Scientist: How does a nanobody grip a site where hydrophobic side chains lie among charged and polar groups, across helices and loops? Our target is a bacterial PIN domain-containing protein.

Target: MIYLDTHIVVWLYSGDIGRLSNLSIALINEHDLFVSPIVILELQYLYEIKRITKKASDVIADLSNRIGLEVCNKDFINIITKATNLKWTRDPFDRIIVSNAALGGDVLVTKDQAMLNNYNNSKW

Starting nanobody: DVQLVESGGGLVQAGGSLRLSCAASGFTFSKSYMYWGRQAPGKGREWVSGINRKSTYTAYAKSVKGRFTISRDNAKNTLYLQMNNLKPEDTALYYCARRVIGESQYGYWGQGTQVTVSS

The predicted pose of the binder on its target:
Amino acid sequence: MIYLDTHIVVWLYSGDIGRLSNLSIALINEHDLFVSPIVILELQYLYEIKRITKKASDVIADLSNRIGLEVCNKDFINIITKATNLKWTRDPFDRIIVSNAALGGDVLVTKDQAMLNNYNNSKW
Amino acid sequence: DVQLVESGGGLVQAGGSLRLSCAASGFTFSKSYMYWGRQAPGKGREWVSGINRKSTYTAYAKSVKGRFTISRDNAKNTLYLQMNNLKPEDTALYYCARRVIGESQYGYWGQGTQVTVSS
């Protein structure tokens, strides 16, 4: 399984495939796709500040049907506990997204340079 | 070369059942998200049902939920669609496909198998 950060989800939804690296496309095509539940909240935030045009529920439903995107059901307390120890960023979305993937040592697809530099299983 | 070969279609009366099969080769079937689509005459392609690699996640179009069941056998590289309580509006060319991001509308499609439901 692999995890996607929020930007990857947005680009997959919009069909903006040219923004994805060749490696990220290969990983997405060869693995089951997951997001942290916090990605849903971040998508809704982006909708509310008019950075995207569709609600989080519409985005997730569409991608769940068309490409099999799944929302992670890992124990939230364990994710948050791990996130409290993640000190290389102060962004709560990023801390939770990385900690959610890191709980099982899973691959995280992200373009975010801080994640790439600090999480060994982040890929771009 | 990727090949997807559908079978199991036919003529059936309303309320009947059919089981479609899709034999896959030329790619790692066990690592692929697979789905069924259909196309009625004069209409665009409609997504019907999808299944993840390990069969732990399945999804269905609203029009078929509760009547159709998707499954896969990774040892046989085969995708299935069990269709129960068929209706005339289910009449279409049915084909399987694999998810391929970066291709138009999910990549590779088989030739399809015709399902015709008579009233």

Colleague: Generally, it must fit the surface and replace the hydrogen bonds to water that it displaces. All structures and binding outcomes here are computed estimates, and none has been measured. Numbering is sequential along each chain, without an antibody scheme.

Scientist: The starting nanobody, our first reference, has no reliable pose to read contacts from. Is binding gained or reduced with Y33D in CDR1 and Y57Q in CDR2?

Colleague: Reduced, the prediction says. The mutant can't be placed reliably either, so contacts offer no explanation.

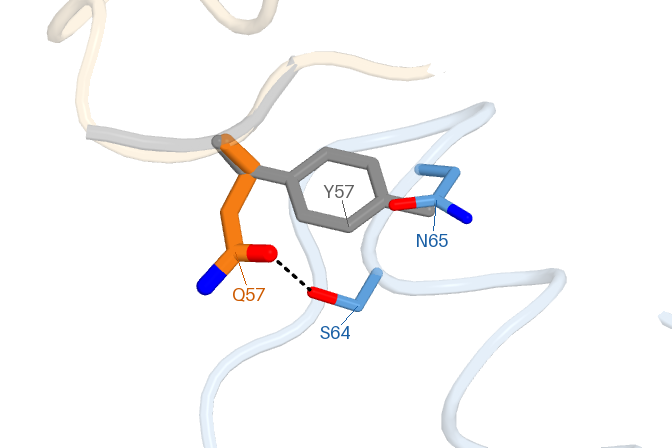
Y57Q near target S64 and N65, with the old binder laid onto the new pose, the old side chain gray, the new orange and target residues blue. Each close-up shows one of several predicted models, with close polar atoms joined by dashes; the text counts only contacts that most of the models share.

Scientist: Is Y33V, paired with K54R in CDR2, neutral for binding?

Colleague: No, it's predicted to be detrimental. The pose remains uncertain, and neither change can be singled out. The reference stays.

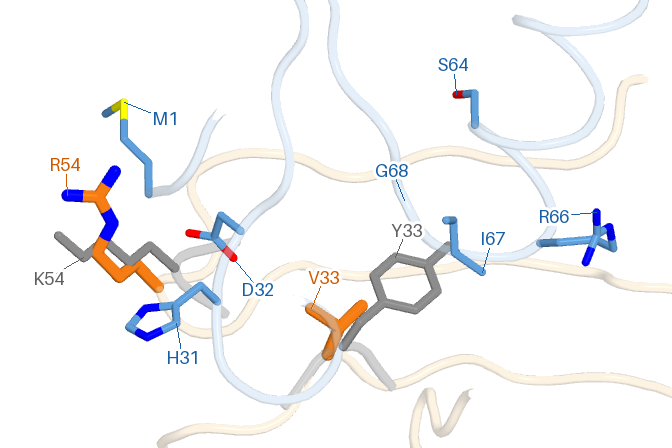
Y33V and K54R, with target H31, D32 and R66 to G68.

Scientist: If R99S were made in CDR3, would you expect a stronger or weaker binder?

Colleague: Far stronger, as modelled, and it becomes the reference. A credible pose appears, with binder S99 hydrogen-bonding to the backbone of target R66 and resting against I67. Arginine is probably too bulky for that close approach.

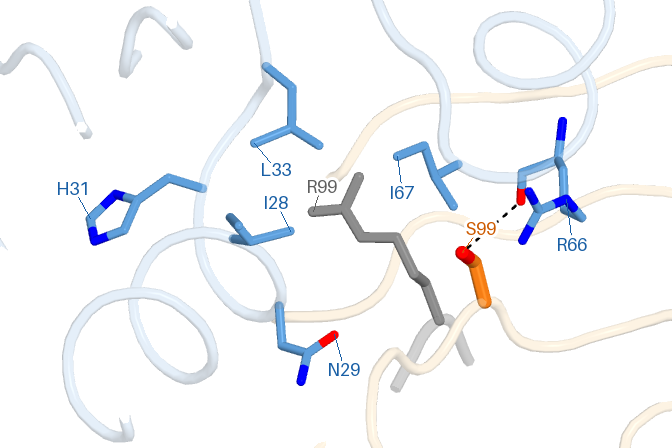
R99S, with target I28, H31, R66 and I67.

Scientist: In CDR2, R53 now hydrogen-bonds to the target backbone at N29 and H31, contacts E30 and H31, and forms a salt bridge with D32. Is the effect of R53Y on affinity positive, negative, or null?

Colleague: Strongly negative in the prediction, and the pose is no longer dependable. Tyrosine can't supply the charge that pairs with target D32, which may be an anchor. We keep R53.

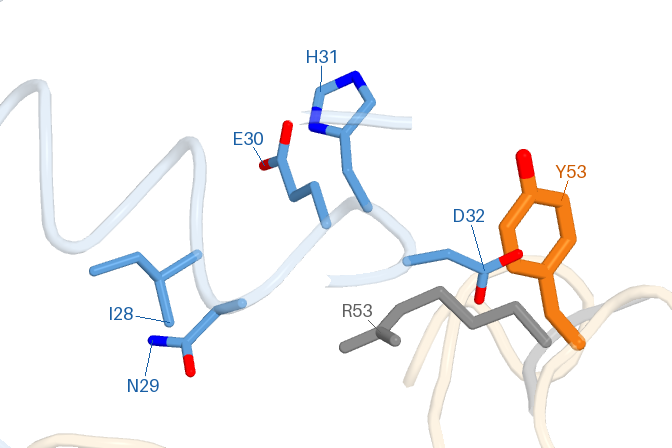
R53Y beside target residues I28 to D32.

Scientist: G102 in CDR3 only grazes target I17. Is binding gained or reduced with G102S?

Colleague: Neither; predicted binding is about unchanged, and the reference stands. Serine also just brushes target I17, apparently adding little.

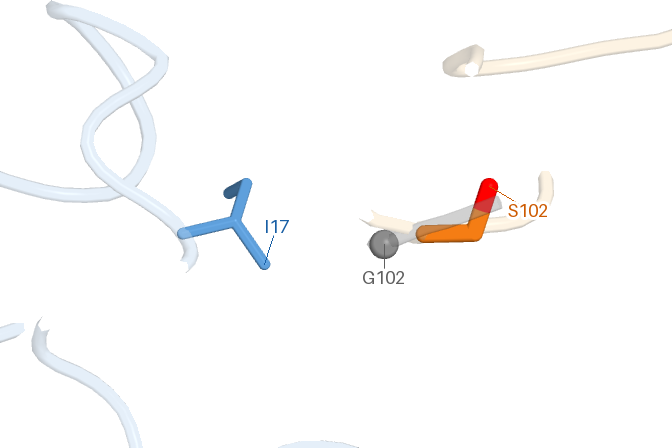
G102S beside target I17.

Scientist: Binder Y57 lies against target E70. Is Y57R, together with G102S near target I17, neutral?

Colleague: No, it's computed to be beneficial, and both changes carry forward. R57 keeps the contact with target E70 and adds a salt bridge, while binder Y35 now meets target R66. Since G102S alone makes little difference, the new charge pair is the likely cause.

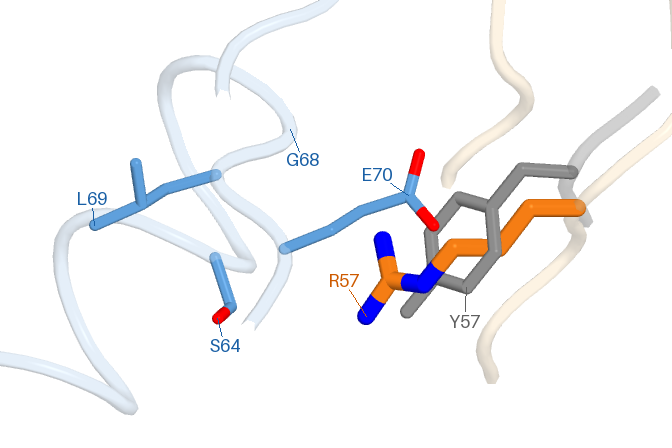
Y57R, with target S64, G68, L69 and E70.

Scientist: In this reference, binder R53 contacts target D32 and forms a salt bridge with it. Would R53K give a stronger or weaker binder?

Colleague: Weaker, by prediction. Lysine retains the bridge, touches target E30 and H31, and bonds to the H31 backbone, while binder Y106 loses target G15. Those contacts don't clearly explain the drop, though arginine's broad charged tip may fit better.

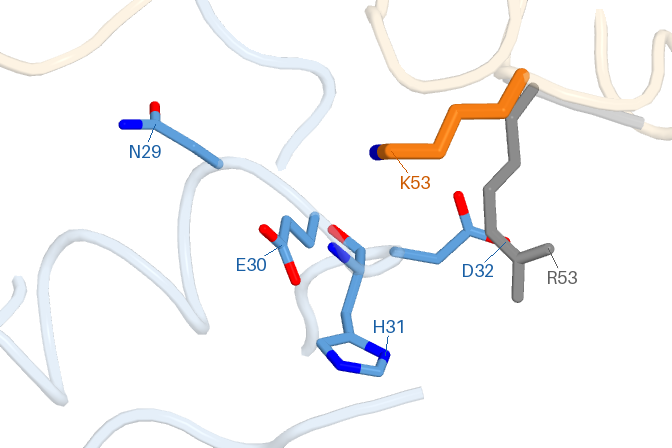
R53K beside target N29 to D32.

Scientist: Y106 in CDR3 hydrogen-bonds to the backbone of target L12 and sits against G15, I17 and R66. Is the effect of Y106H positive, negative, or null?

Colleague: About null for predicted affinity, so tyrosine stays. Histidine holds no consistent contact with the target, which leaves that tolerance unexplained. A residue with many contacts isn't necessarily indispensable.

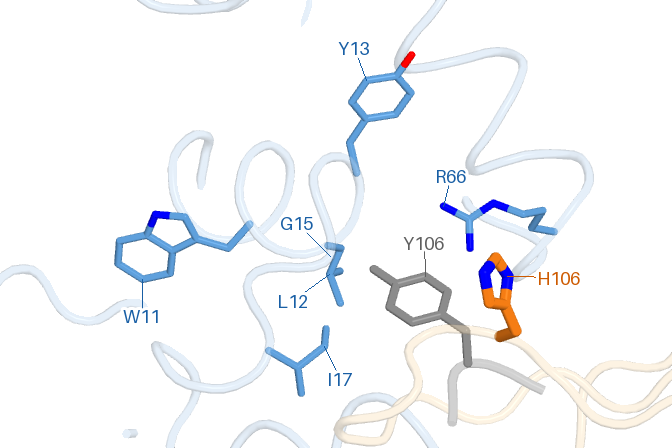
Y106H, with target L12, G15, I17 and R66.

Scientist: Take those same two binder positions together. Is binding gained or reduced with R53K and Y106W?

Colleague: Reduced, in the model. K53 pairs with target D32 and bonds to the H31 backbone. W106 lies against target L12, I17, R66 and I67 but lacks tyrosine's hydrogen bond. R53K already does worse alone, so we can't blame tryptophan. Neither is kept.

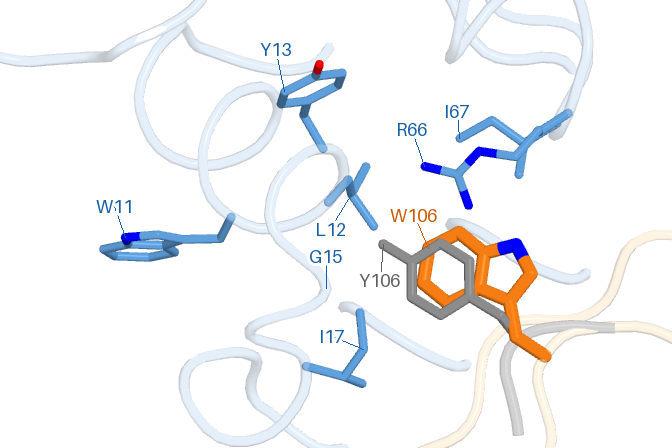
Y106W, with target L12, I17, R66 and I67.

Scientist: K31 in CDR1 has only glancing contact with target N29 and E30. Is K31R a neutral change?

Colleague: No, it's predicted to be detrimental, and lysine stays. Arginine skims the same residues, so the contacts give no reason.

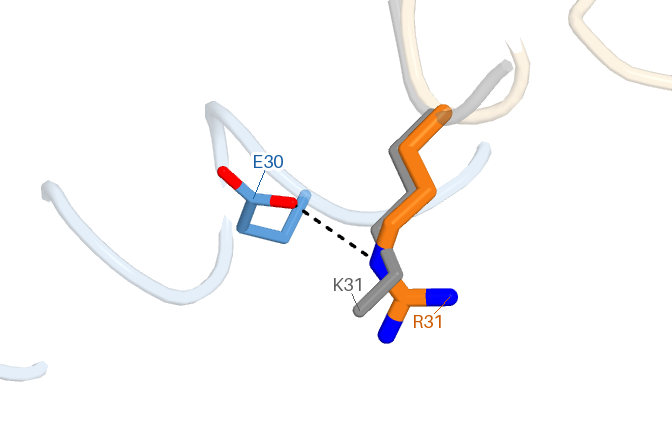
K31R near target E30.

Scientist: Binder Y33 hydrogen-bonds to the target backbone at S64 and N65 and covers R66, I67 and G68. Binder S99 bonds to the backbone of target R66 and touches I67. With Y33N and S99T, is the mutant stronger or weaker?

Colleague: Far weaker, as computed, with no trustworthy pose. Asparagine lacks the ring and its reach, and threonine's extra methyl might crowd the backbone, but the two effects can't be separated.

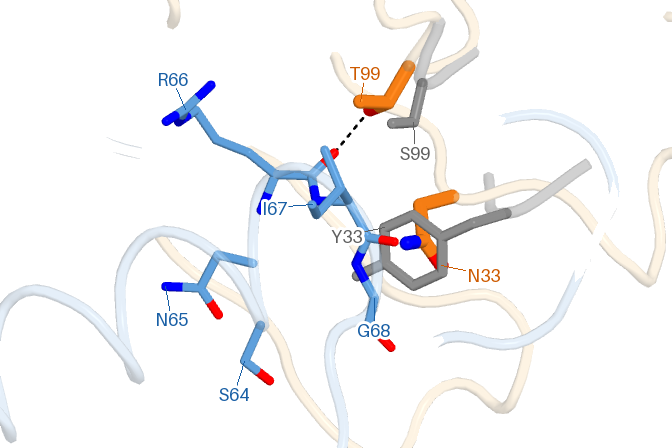
Y33N and S99T beside target S64 to G68.

Scientist: Y33F keeps the ring over that stretch and removes the hydroxyl. Is its effect positive, negative, or null?

Colleague: Negative for predicted affinity. F33 still covers target R66 to G68, but the backbone bonds to S64 and N65 disappear. Binder Y106 gains a hydrogen bond to target R66 and loses G15. The hydroxyl seems to matter beyond the ring's packing, and Y33 stays.

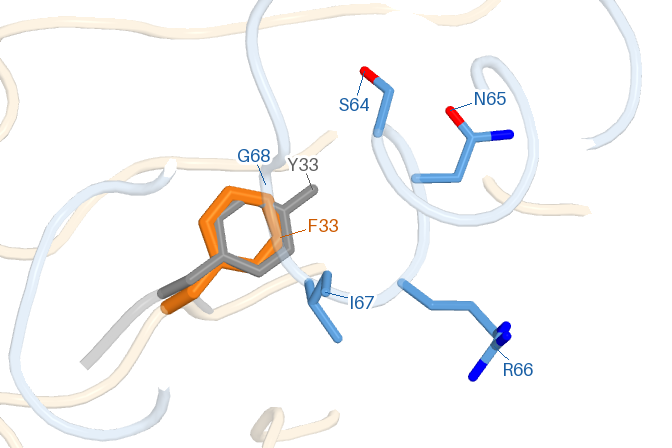
Y33F beside target S64 to G68.

Scientist: Binder R57 pairs with target E70, and binder S99 meets target R66 and I67. Is binding gained or reduced on restoring the original residues with R57Y and S99R?

Colleague: Greatly reduced, the prediction says. Y57 touches target D32, F34 and E70, with a hydrogen bond replacing the salt bridge. R99 bonds to the target backbone at I28, H31 and I67 and contacts L33 and I67. Binder I101 gains target I28, but binder Y33 and Y35 both leave target R66, and Y33 loses its bond to target S64. The long arginine plausibly shifts its neighbours, though the lost charge pair may contribute too.

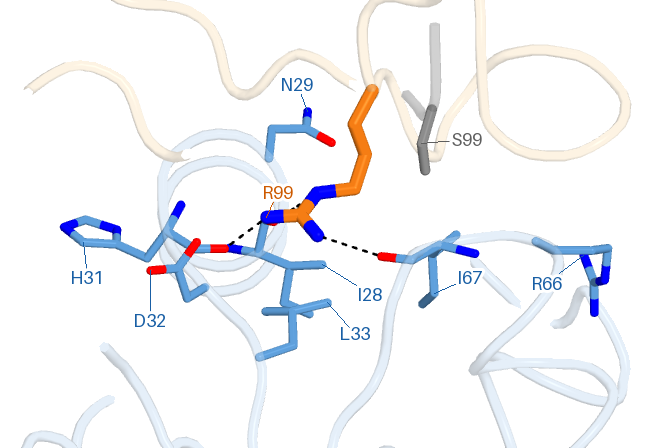
S99R, with target I28, H31, L33, R66 and I67.

Scientist: Back in the reference, CDR1's Y35 leans on target R66, while binder Y33 spans target S64 to G68. Is Y33F with Y35L neutral?

Colleague: No, it's detrimental as modelled. F33 contacts only target I67 and G68, L35 hardly reaches target N65 and R66, and binder Y106 loses target G15 and I17. The missing hydroxyl at 33 could suffice, so leucine's share is unclear.

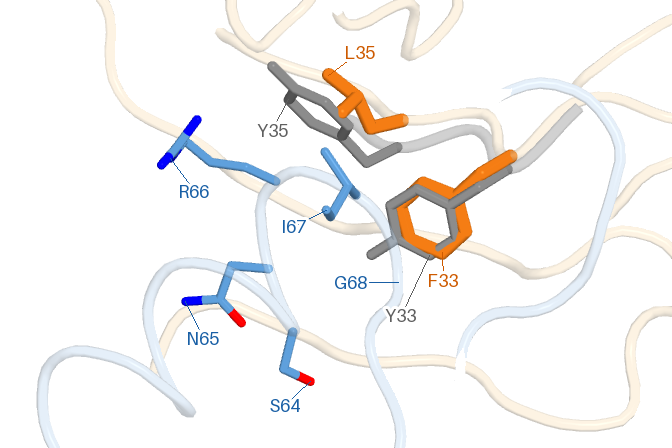
Y33F and Y35L beside target S64 to G68.

Scientist: V100 in CDR3 scarcely meets target N29. If V100D were made, would you call the result stronger or weaker?

Colleague: Far stronger in the prediction, and it becomes the reference. D100 hydrogen-bonds to target N29, binder R53 bonds to that residue's backbone, and binder I101 settles against target I25 and I28. Binder Y35 loses target R66, and binder Y106 loses target G15. Giving the asparagine's amide a partner, which valine's side chain can't, probably helps seat CDR3 on this helix.

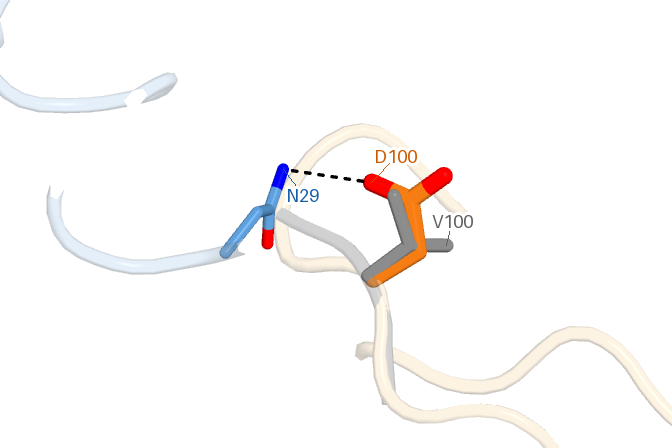
V100D beside target N29.

Scientist: With binder D100 bonded to target N29, is the effect of D100Q positive, negative, or null?

Colleague: Negative, as computed. Glutamine makes only marginal contact with target N29. Binder S99 gains target I67, but binder R53, Q105 and Y106 lose interactions with target N29, R66 and L12, respectively. Polarity alone seems insufficient; aspartate's shorter reach or its charge may matter.

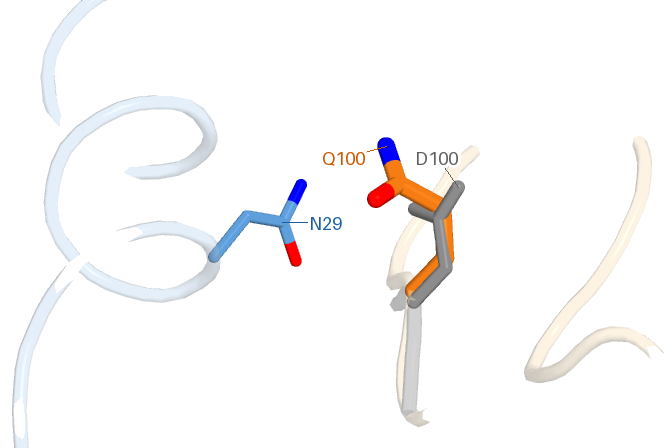
D100Q beside target N29.

Scientist: Which design comes out best overall?

Colleague: The one carrying Y57R, R99S, V100D and G102S. It has a confidently modelled interface and is predicted to bind far better than the start.

Final nanobody: DVQLVESGGGLVQAGGSLRLSCAASGFTFSKSYMYWGRQAPGKGREWVSGINRKSTRTAYAKSVKGRFTISRDNAKNTLYLQMNNLKPEDTALYYCARSDISESQYGYWGQGTQVTVSS

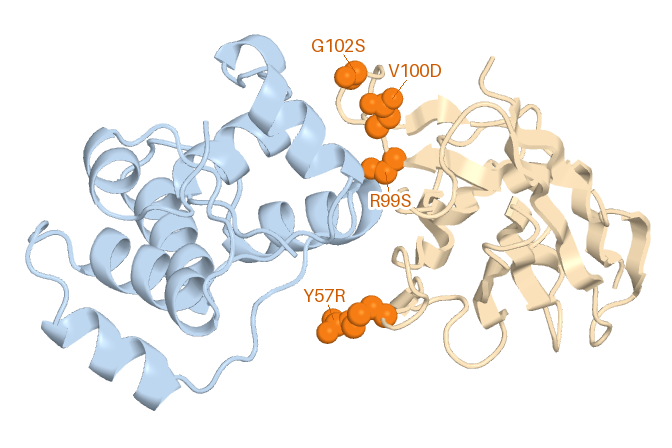
The final complex, with the target pale blue, the binder pale orange and side chains that differ from the start as orange spheres.

Scientist: So what does this target want from a binder?

Colleague: The predictions favor hydrogen bonds to the target backbone from S64 to R66, supplied by the binder's tyrosine at 33 and a small serine at 99. They favor arginines at binder positions 53 and 57, facing target D32 and E70, and aspartate at 100, facing target N29.

Binder I101 and Y106 cover the hydrophobic patch around target L12 and I17, while framework W47 and CDR3's Q105 bond to target N65 and R66. Of those four, only 106 is varied, and it tolerates histidine. Position 102 accepts glycine or serine.

On the binder, the predictions argue against losing the hydroxyl at 33, putting lysine or tyrosine at 53, valine or glutamine at 100, or arginine at 31. They especially disfavor a bulky arginine at 99, where the nanobody appears to need a close approach to the target's backbone.